# Shaping a minibinder against a Saccharibacillus thioredoxin family protein

The starting design is a helical minibinder of 80 residues, opening with a run of aspartates, and the model finds no dependable way to seat it on its target. That target is a thioredoxin family protein from Saccharibacillus, possibly just one domain of it.

Target sequence: MRPPQHVRNSVRGQAGTCHLASRFHAGRRPQTRRGGAIAVVRESTERELLGWIEAGERRIIVFGHTPFCGTCRVARRMLEVVEQMNPEIDIYALDLNFAPEFIQKYRVRSTPSLSVFEPGTRGEPRTAYAMQSVPYLLDFIG

Starting binder: DDDDDDDDERYDRGAEILIEAFADVFEEEKDDMDEEERREFRNLFRNQLAAFAGVSFEEFQRKMPGEQREEFRKFMEKFA

Co-folded model of the target and the binder:
């Protein structure tokens, strides 16, 4: 045993994995997927969404927006980040100018809005209007 | 040193995942952003990182090891 004894190898455990450093090295080559299957807050129609909500088979998350809404633009960016952080979350954008039935049925009062329809709840959503932060949205969506 | 170093990766992954998500969104959308929109995106990113970390953006950046801090600073310049 030539080394004095078991060096604790404290350097070995730390040398291996600086996740932030690896994040910045390769220029983030996502392996052929540019934004992960193009699942970034995709625009949808009222008819599609109402159909999926009525089916009640999976969680449906609806981002209500309108043209010329500056806060909607910021909210969309935050929700895109949320989707990238949690690939199981699918967020659907709905232009409320073309969604009179959705507005009336779920009493959407303002834009931007985020409505979460849980499976089996028979169309009673949880709706948030204050898109405060990405951490808040992650907690709200749960 | 016995049992304490088994969970550290999960907490580091939270910040890494957030940074990755912002980078991916930016790379997809940057060609559709003008200068004002890119500045707004950078400010949004800084604010969300600070909110996630529970400290100011400047403090978060200061806590990085020197090599990582320089790489992060170069990375943030992409949003300018």
């Amino acid at each position: 045993m030539r080394p004095p004894q078991h060096v604790r190898n404290s350097v070995r455990g730390q040398a291996g994995t600086c996740h932030l450093a690896s994040r910045f090295h390769a220029g983030r080559r996502p392996q052929t997927r540019r934004g992960g299957a193009i699942a970034v807050v995709r625009e949808s129609t009222e008819r599609e969404l109402l159909g999926w909500i009525e089916a009640g088979e999976r969680r449906i998350i609806v981002f209500g927006h309108t043209p010329f809404c500056g806060t909607c633009r910021v909210a969309r960016r935050m929700l895109e980040v949320v989707e990238q952080m949690n690939p199981e979350i699918d967020i659907y954008a709905l232009d409320l100018n073309f969604a009179p039935e959705f507005i009336q049925k779920y009493r959407v009062r303002s834009t931007p809005s985020l409505s979460v329809f849980e499976p089996g709840t028979r169309g009673e959503p949880r709706t948030a209007y204050a898109m405060q932060s990405v951490p808040y949205l992650l907690d709200f969506i749960g | 040193d016995d049992d304490d170093d088994d969970d550290d990766e999960r907490y580091d992954r939270g910040a890494e995942i957030l940074i990755e998500a912002f980078a991916d969104v930016f790379e997809e959308e940057k060609d559709d952003m003008d200068e004002e929109e890119r500045r707004e995106f950078r400010n949004l990113f800084r604010n969300q990182l600070a909110a996630f970390a529970g400290v100011s953006f400047e403090e978060f950046q200061r806590k990085m090891p020197g090599e990582q801090r320089e790489e992060f600073r170069k990375f943030m310049e992409k949003f300018a």

All structures and binding effects here come from computation, and none is a laboratory measurement. Each trial makes replacements in the binder and is compared with the reference, the best design up to that point.

## Trial 1

What happens with Arg13→Ile/Lys78→Tyr, in helices 1 and 4? The pair is predicted to diminish binding. Two positive side chains give way to greasier ones, but neither design has a reliable placement, so contacts cannot explain the decline. The starting design remains the reference.

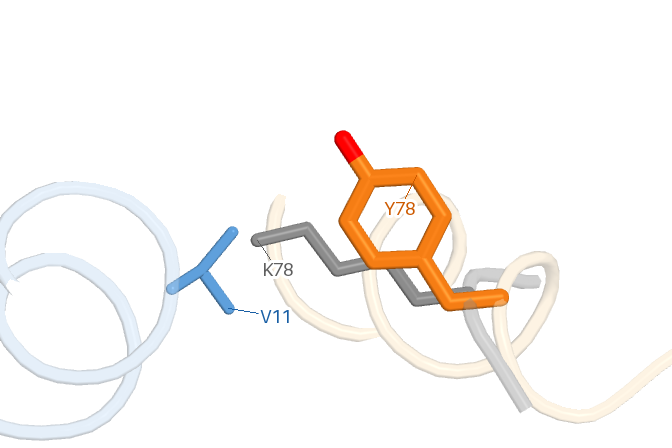
Lys78→Tyr is shown with target Val11, with the old side chain gray, the new one orange and target residues blue. Dashes in these pictures mark polar contacts in a single prediction; the description keeps to bonds found in a majority of the models.

## Trial 2

How does the charge reversal Glu29→Arg, in helix 1, fare? By the model, this variant is less likely to bind. Its position on the target is still uncertain, leaving no interaction to blame, and Glu29 stays.

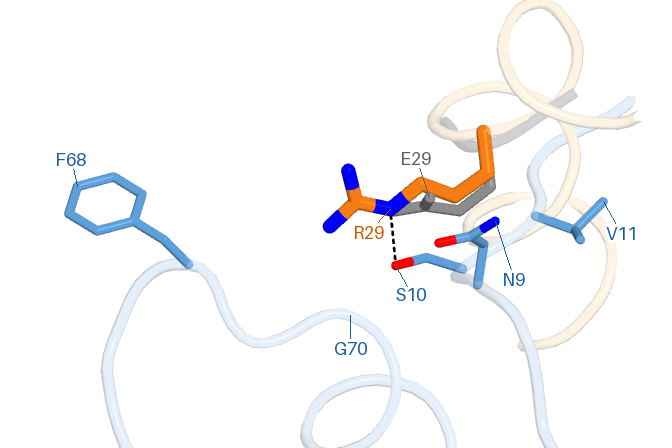
Glu29→Arg is shown with target Asn9, Ser10, Val11, Phe68 and Gly70.

## Trial 3

What does Asp24→Ala do in the same helix? It is predicted to boost binding. The design now takes a definite position, with Ala24 resting against target Gln84. Alanine favors helices and carries no charge to be stripped of water, which may help this face settle onto the target. This variant becomes the reference.

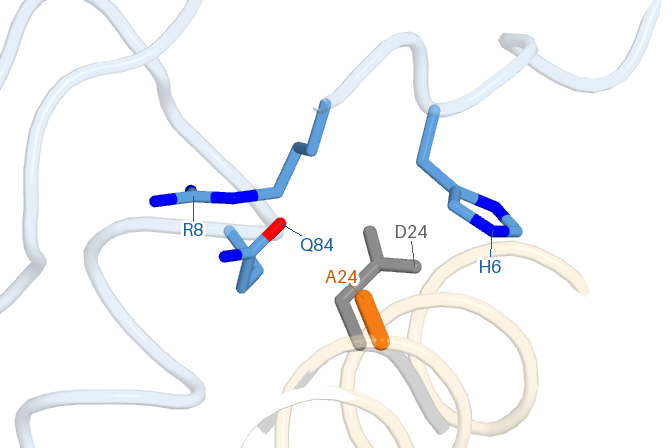
Asp24→Ala is shown with target His6, Arg8 and Gln84.

## Trial 4

What follows from Phe22→Gln/Asp32→Asn, both in helix 1? The model makes the design far less likely to bind. Phe22 lies against target Val81 in the reference, while Asp32 has no lasting partner, and the variant cannot be placed with confidence. Trading a nonpolar ring for a polar amide beside valine is the likelier cause, although the replacements are not tested apart. Neither is kept.

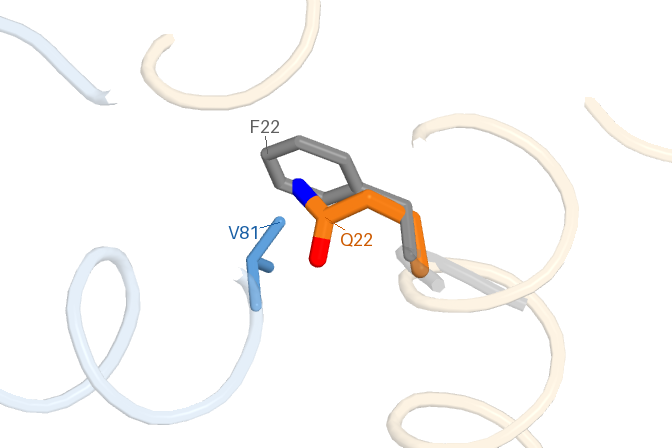
Phe22→Gln is shown with target Val81.

## Trial 5

How does Glu29→Arg behave now that the binder carries Ala24? Predicted binding falls sharply. Glu29 lies against target Arg77 and forms a salt bridge with it, despite the like charge of target Glu80 nearby. With arginine there is no reliable placement, perhaps because this particular reference depends on that bridge. Glu29 is retained.

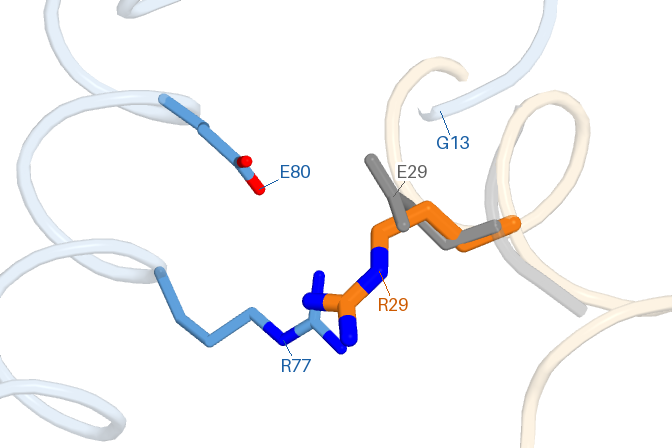
Glu29→Arg is shown with target Gly13, Arg77 and Glu80.

## Trial 6

What comes of Ala24→Leu/Val25→Ala, which enlarges one helix 1 side chain and shrinks the next? The variant is much less likely to bind, by the model. In the reference, Ala24 meets target Gln84 and Val25 covers target Glu80 and Val81; afterward, the binder's position is uncertain. Leucine may crowd the interface, or alanine may leave a gap, and this trial cannot tell which. Both are dropped.

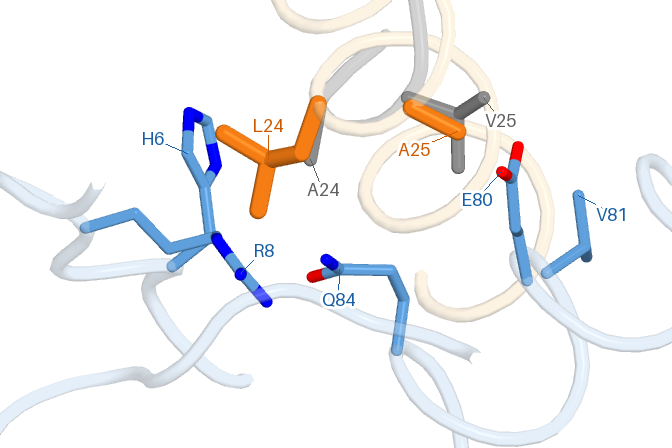
Ala24→Leu/Val25→Ala is shown with target His6, Arg8, Glu80, Val81 and Gln84.

## Trial 7

What about Phe41→His in helix 2? The replacement is predicted to diminish binding. Phe41 leans on target Arg77, whereas the histidine variant has no dependable placement. A phenyl ring can pack along arginine's carbon chain and interact with its positive tip, and the smaller, more polar histidine probably does this less well. Phe41 stays.

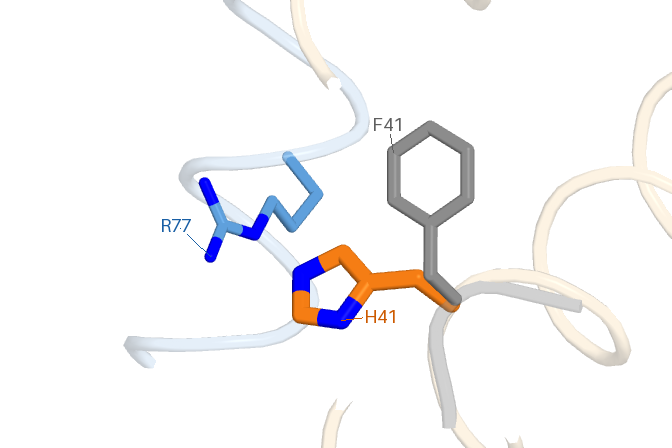
Phe41→His is shown with target Arg77.

## Trial 8

What is the effect of Gly14→Gln/Gly66→Ala, in helices 1 and 4? Together they are predicted to boost binding greatly. Neither position touches the target consistently, before or after. The binder shifts, its Glu16 gaining a salt bridge to target Arg23 while its Glu37 loses one to target Arg73.

Glycine's flexibility makes helices harder to hold in shape, so a steadier fold is a plausible explanation, though neither replacement can be credited alone. The pair enters the reference.

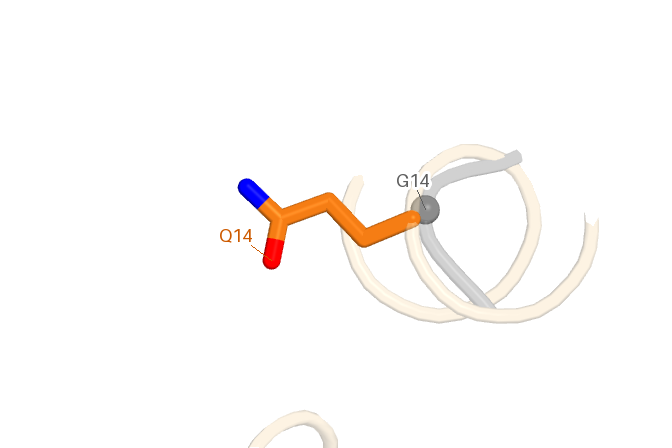
Gly14→Gln is shown, with no target residue close enough to be drawn.

## Trial 9

How does helix 1 respond to Val25→Ile/Glu28→Ser? By the model, the design is more likely to bind. The binder moves, and Ile25 keeps valine's contacts with target Glu80 and Val81 while also reaching Gln84. Ser28 settles against target Ile38, where Glu28 has no regular contact. Extra nonpolar bulk at 25 and a small, uncharged neighbor for the target's isoleucine could both help. Both are carried forward.

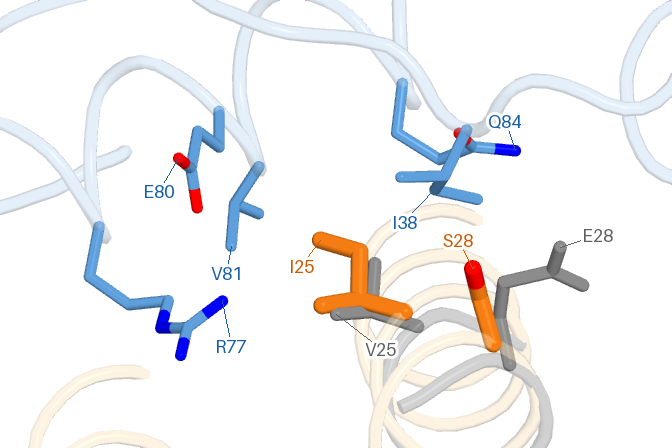
Val25→Ile/Glu28→Ser is shown with target Ile38, Arg77, Glu80, Val81 and Gln84.

## Trial 10

Does Asp5→Ser, in the acidic start of helix 1, matter? Predicted binding is essentially unchanged. The binder shifts, but neither side chain engages the target, so this charge seems to contribute little. The reference keeps Asp5.

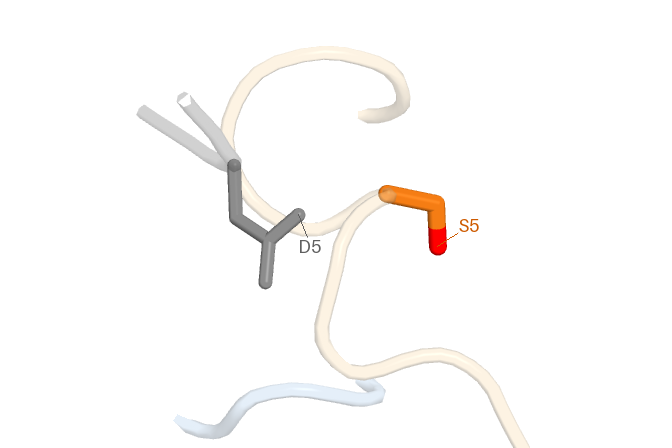
Asp5→Ser is shown, with no target residue close enough to be drawn.

## Trial 11

What does Glu29→Arg do in the present reference? The model finds it about as likely to bind. Glu29 pairs with target Arg77 and sits near the like charge of target Glu80. With some movement of the binder, Arg29 reverses this: it bridges to Glu80, lies near Arg77 and adds a hydrogen bond to the backbone of target Ala39.

The trade appears even, perhaps because this reference is better supported elsewhere than the one in trial 5. Glu29 remains.

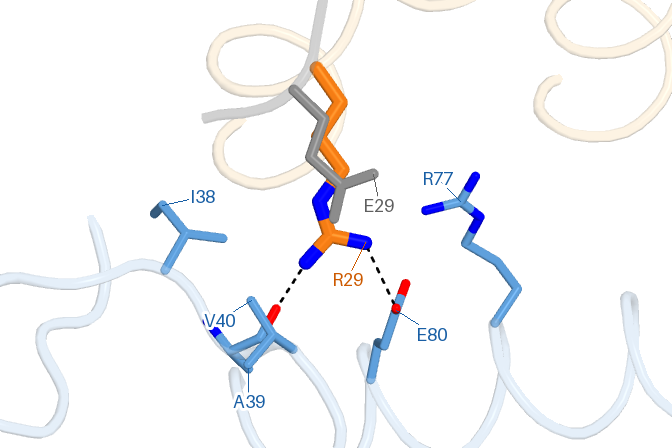
Glu29→Arg is shown with target Ile38, Ala39, Val40, Arg77 and Glu80.

## Trial 12

What results from Ala21→Phe/Glu40→Ile, in helices 1 and 2? The combination is predicted to diminish binding severely. Binder Ala21 touches only target Gln84, while Phe21 also reaches Ile38, Glu80 and Val81. Ile40 gives up glutamate's salt bridge to target Arg73 and merely grazes target Val74.

As the binder shifts, its Gln14 meets target Met85, its Ile17 meets Gln84, and its Glu37 takes up Arg73. But binder Leu18 leaves target Met85 and Val134, and Phe22 leaves Val81. The new ring may pry this nonpolar patch apart, though the replacement at 40 could share the blame. Neither is adopted.

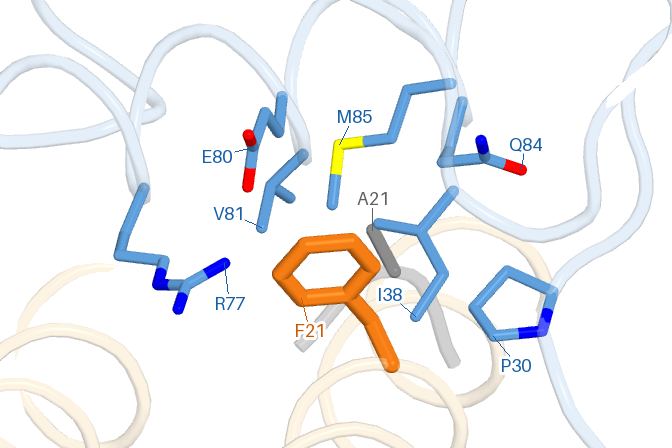
Ala21→Phe is shown with target Pro30, Ile38, Arg77, Glu80, Val81, Gln84 and Met85.

## Trial 13

Where does Ile17→Lys/Leu18→Met, in helix 1, lead? The variant is more likely to bind, by the model. The binder shifts but the partners stay the same: position 17 lies against target Met85, and position 18 against Met85 and Val134. The contacts therefore do not explain the gain. Flexible methionine may fit more snugly, and lysine can pack with its carbon chain while its charge stays in water. This pair joins the reference.

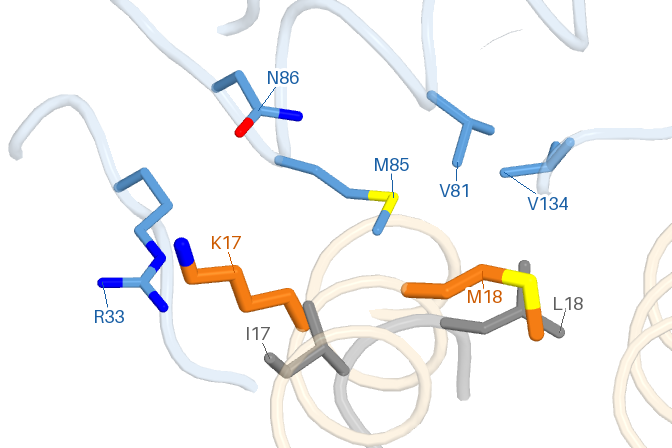
Ile17→Lys/Leu18→Met is shown with target Arg33, Val81, Met85, Asn86 and Val134.

## Trial 14

What happens when Glu29→Arg/Asn47→Gln alters helices 1 and 2 together? The binding prediction hardly moves. In a shifted arrangement, Arg29 trades the bridge to target Arg77 for one to Glu80, bonds to the Ala39 backbone and remains near Arg77's positive charge. Position 47 has no steady partner as either amide. The exchange again looks balanced, and the reference stands.

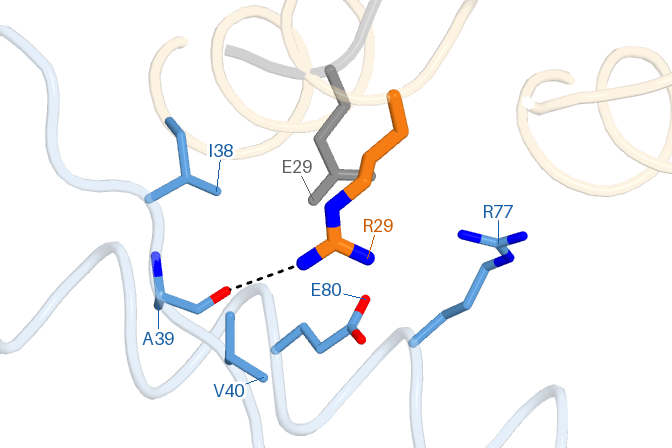
Glu29→Arg is shown with target Ile38, Ala39, Val40, Arg77 and Glu80.

## Trial 15

How does Asp3→Gly, near the start of helix 1, turn out? It leaves predicted binding about where it is. The binder moves, yet neither residue holds on to the target. Glycine probably costs little so near the end of the chain, and Asp3 is retained.

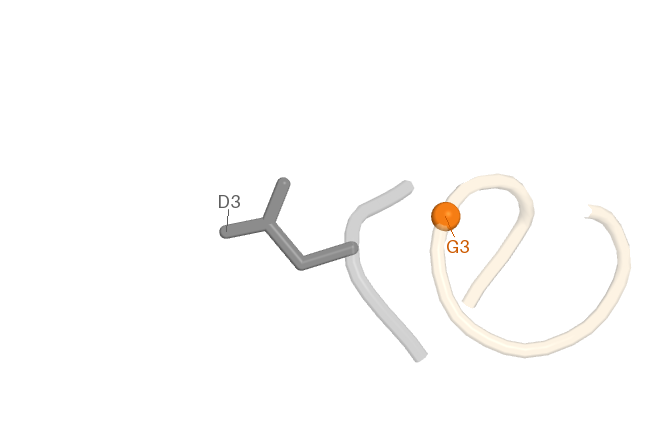
Asp3→Gly is shown, with no target residue close enough to be drawn.

## Trial 16

And Glu29→Arg alone, in the reference carrying Lys17 and Met18? The model sees no real difference in the likelihood of binding. Arg29 again pairs with target Glu80 instead of Arg77, whose like charge stays close, and bonds to the Ala39 backbone. Binder Leu49 also gains contact with target Phe24, without evident benefit. The reference is unchanged.

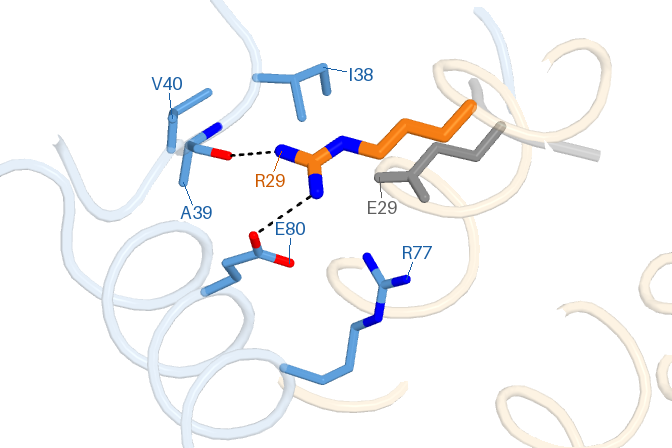
Glu29→Arg is shown with target Ile38, Ala39, Val40, Arg77 and Glu80.

## Trial 17

What does Asp6→Ser/Glu29→Arg, within helix 1, produce? Binding is predicted to stay much the same. Position 6 makes no lasting contact either way. Arg29 exchanges target Arg77 for Glu80 and the Ala39 backbone, this time with no like charge close by. Even that tidier arrangement brings no clear gain, so neither replacement is kept.

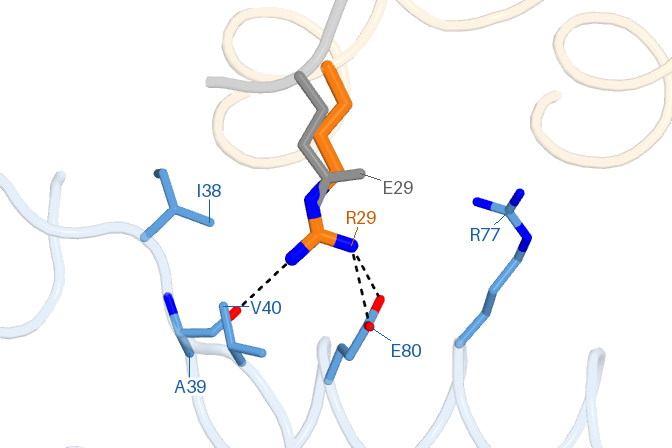
Glu29→Arg is shown with target Ile38, Ala39, Val40, Arg77 and Glu80.

## The resulting design

The best design comes from trial 13 and carries Gly14→Gln/Ile17→Lys/Leu18→Met/Asp24→Ala/Val25→Ile/Glu28→Ser/Gly66→Ala. By the model, it is far more likely to bind than the starting design, and its interface is predicted with confidence.

Final binder: DDDDDDDDERYDRQAEKMIEAFAAIFESEKDDMDEEERREFRNLFRNQLAAFAGVSFEEFQRKMPAEQREEFRKFMEKFA

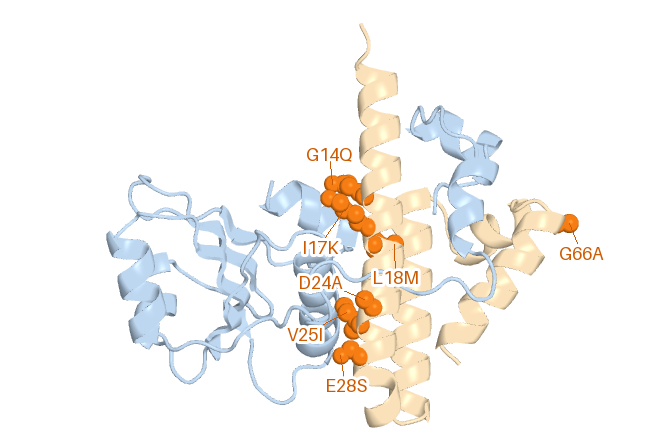
The whole final complex is shown, with the target pale blue, the binder pale orange and side chains that differ from the start as orange spheres.

## What this target wants from a binder

The predictions favor close, largely nonpolar packing along the target helix that bears Arg77, Val81, Gln84 and Met85. Binder helix 1 supplies Lys17 and Met18 against Met85, Ala21 against Gln84, and Phe22 and Ile25 against Val81, with small Ser28 beside target Ile38. From helix 2, the aromatic Phe41 suits target Arg77, and Leu44 meets Arg77 and Met78.

Other contacts appear in the model but are not probed directly. Binder Gln48 hydrogen bonds to the backbone of target Val134, Ala51 and Phe52 cover target Pro135, and Ile19, Glu71, Phe72 and Phe75 gather around target Phe24.

Binder glutamates at 16, 29 and 40 pair with target Arg23, Arg77 and Arg73. Position 29 tolerates arginine in the later designs, where target Glu80 offers another partner, but gains nothing from it. Removing a charge at 3, 5 or 6 appears to matter little.

The predictions also favor alanine over aspartate at binder position 24, and the joint replacement of glycines 14 and 66. They argue against histidine at 41 and, from paired replacements only, against a polar residue at 22, bulk at 21 or 24, a smaller residue at 25 and loss of the acid at 40. A side chain that touches more of the target can still accompany weaker predicted binding when neighboring contacts are lost.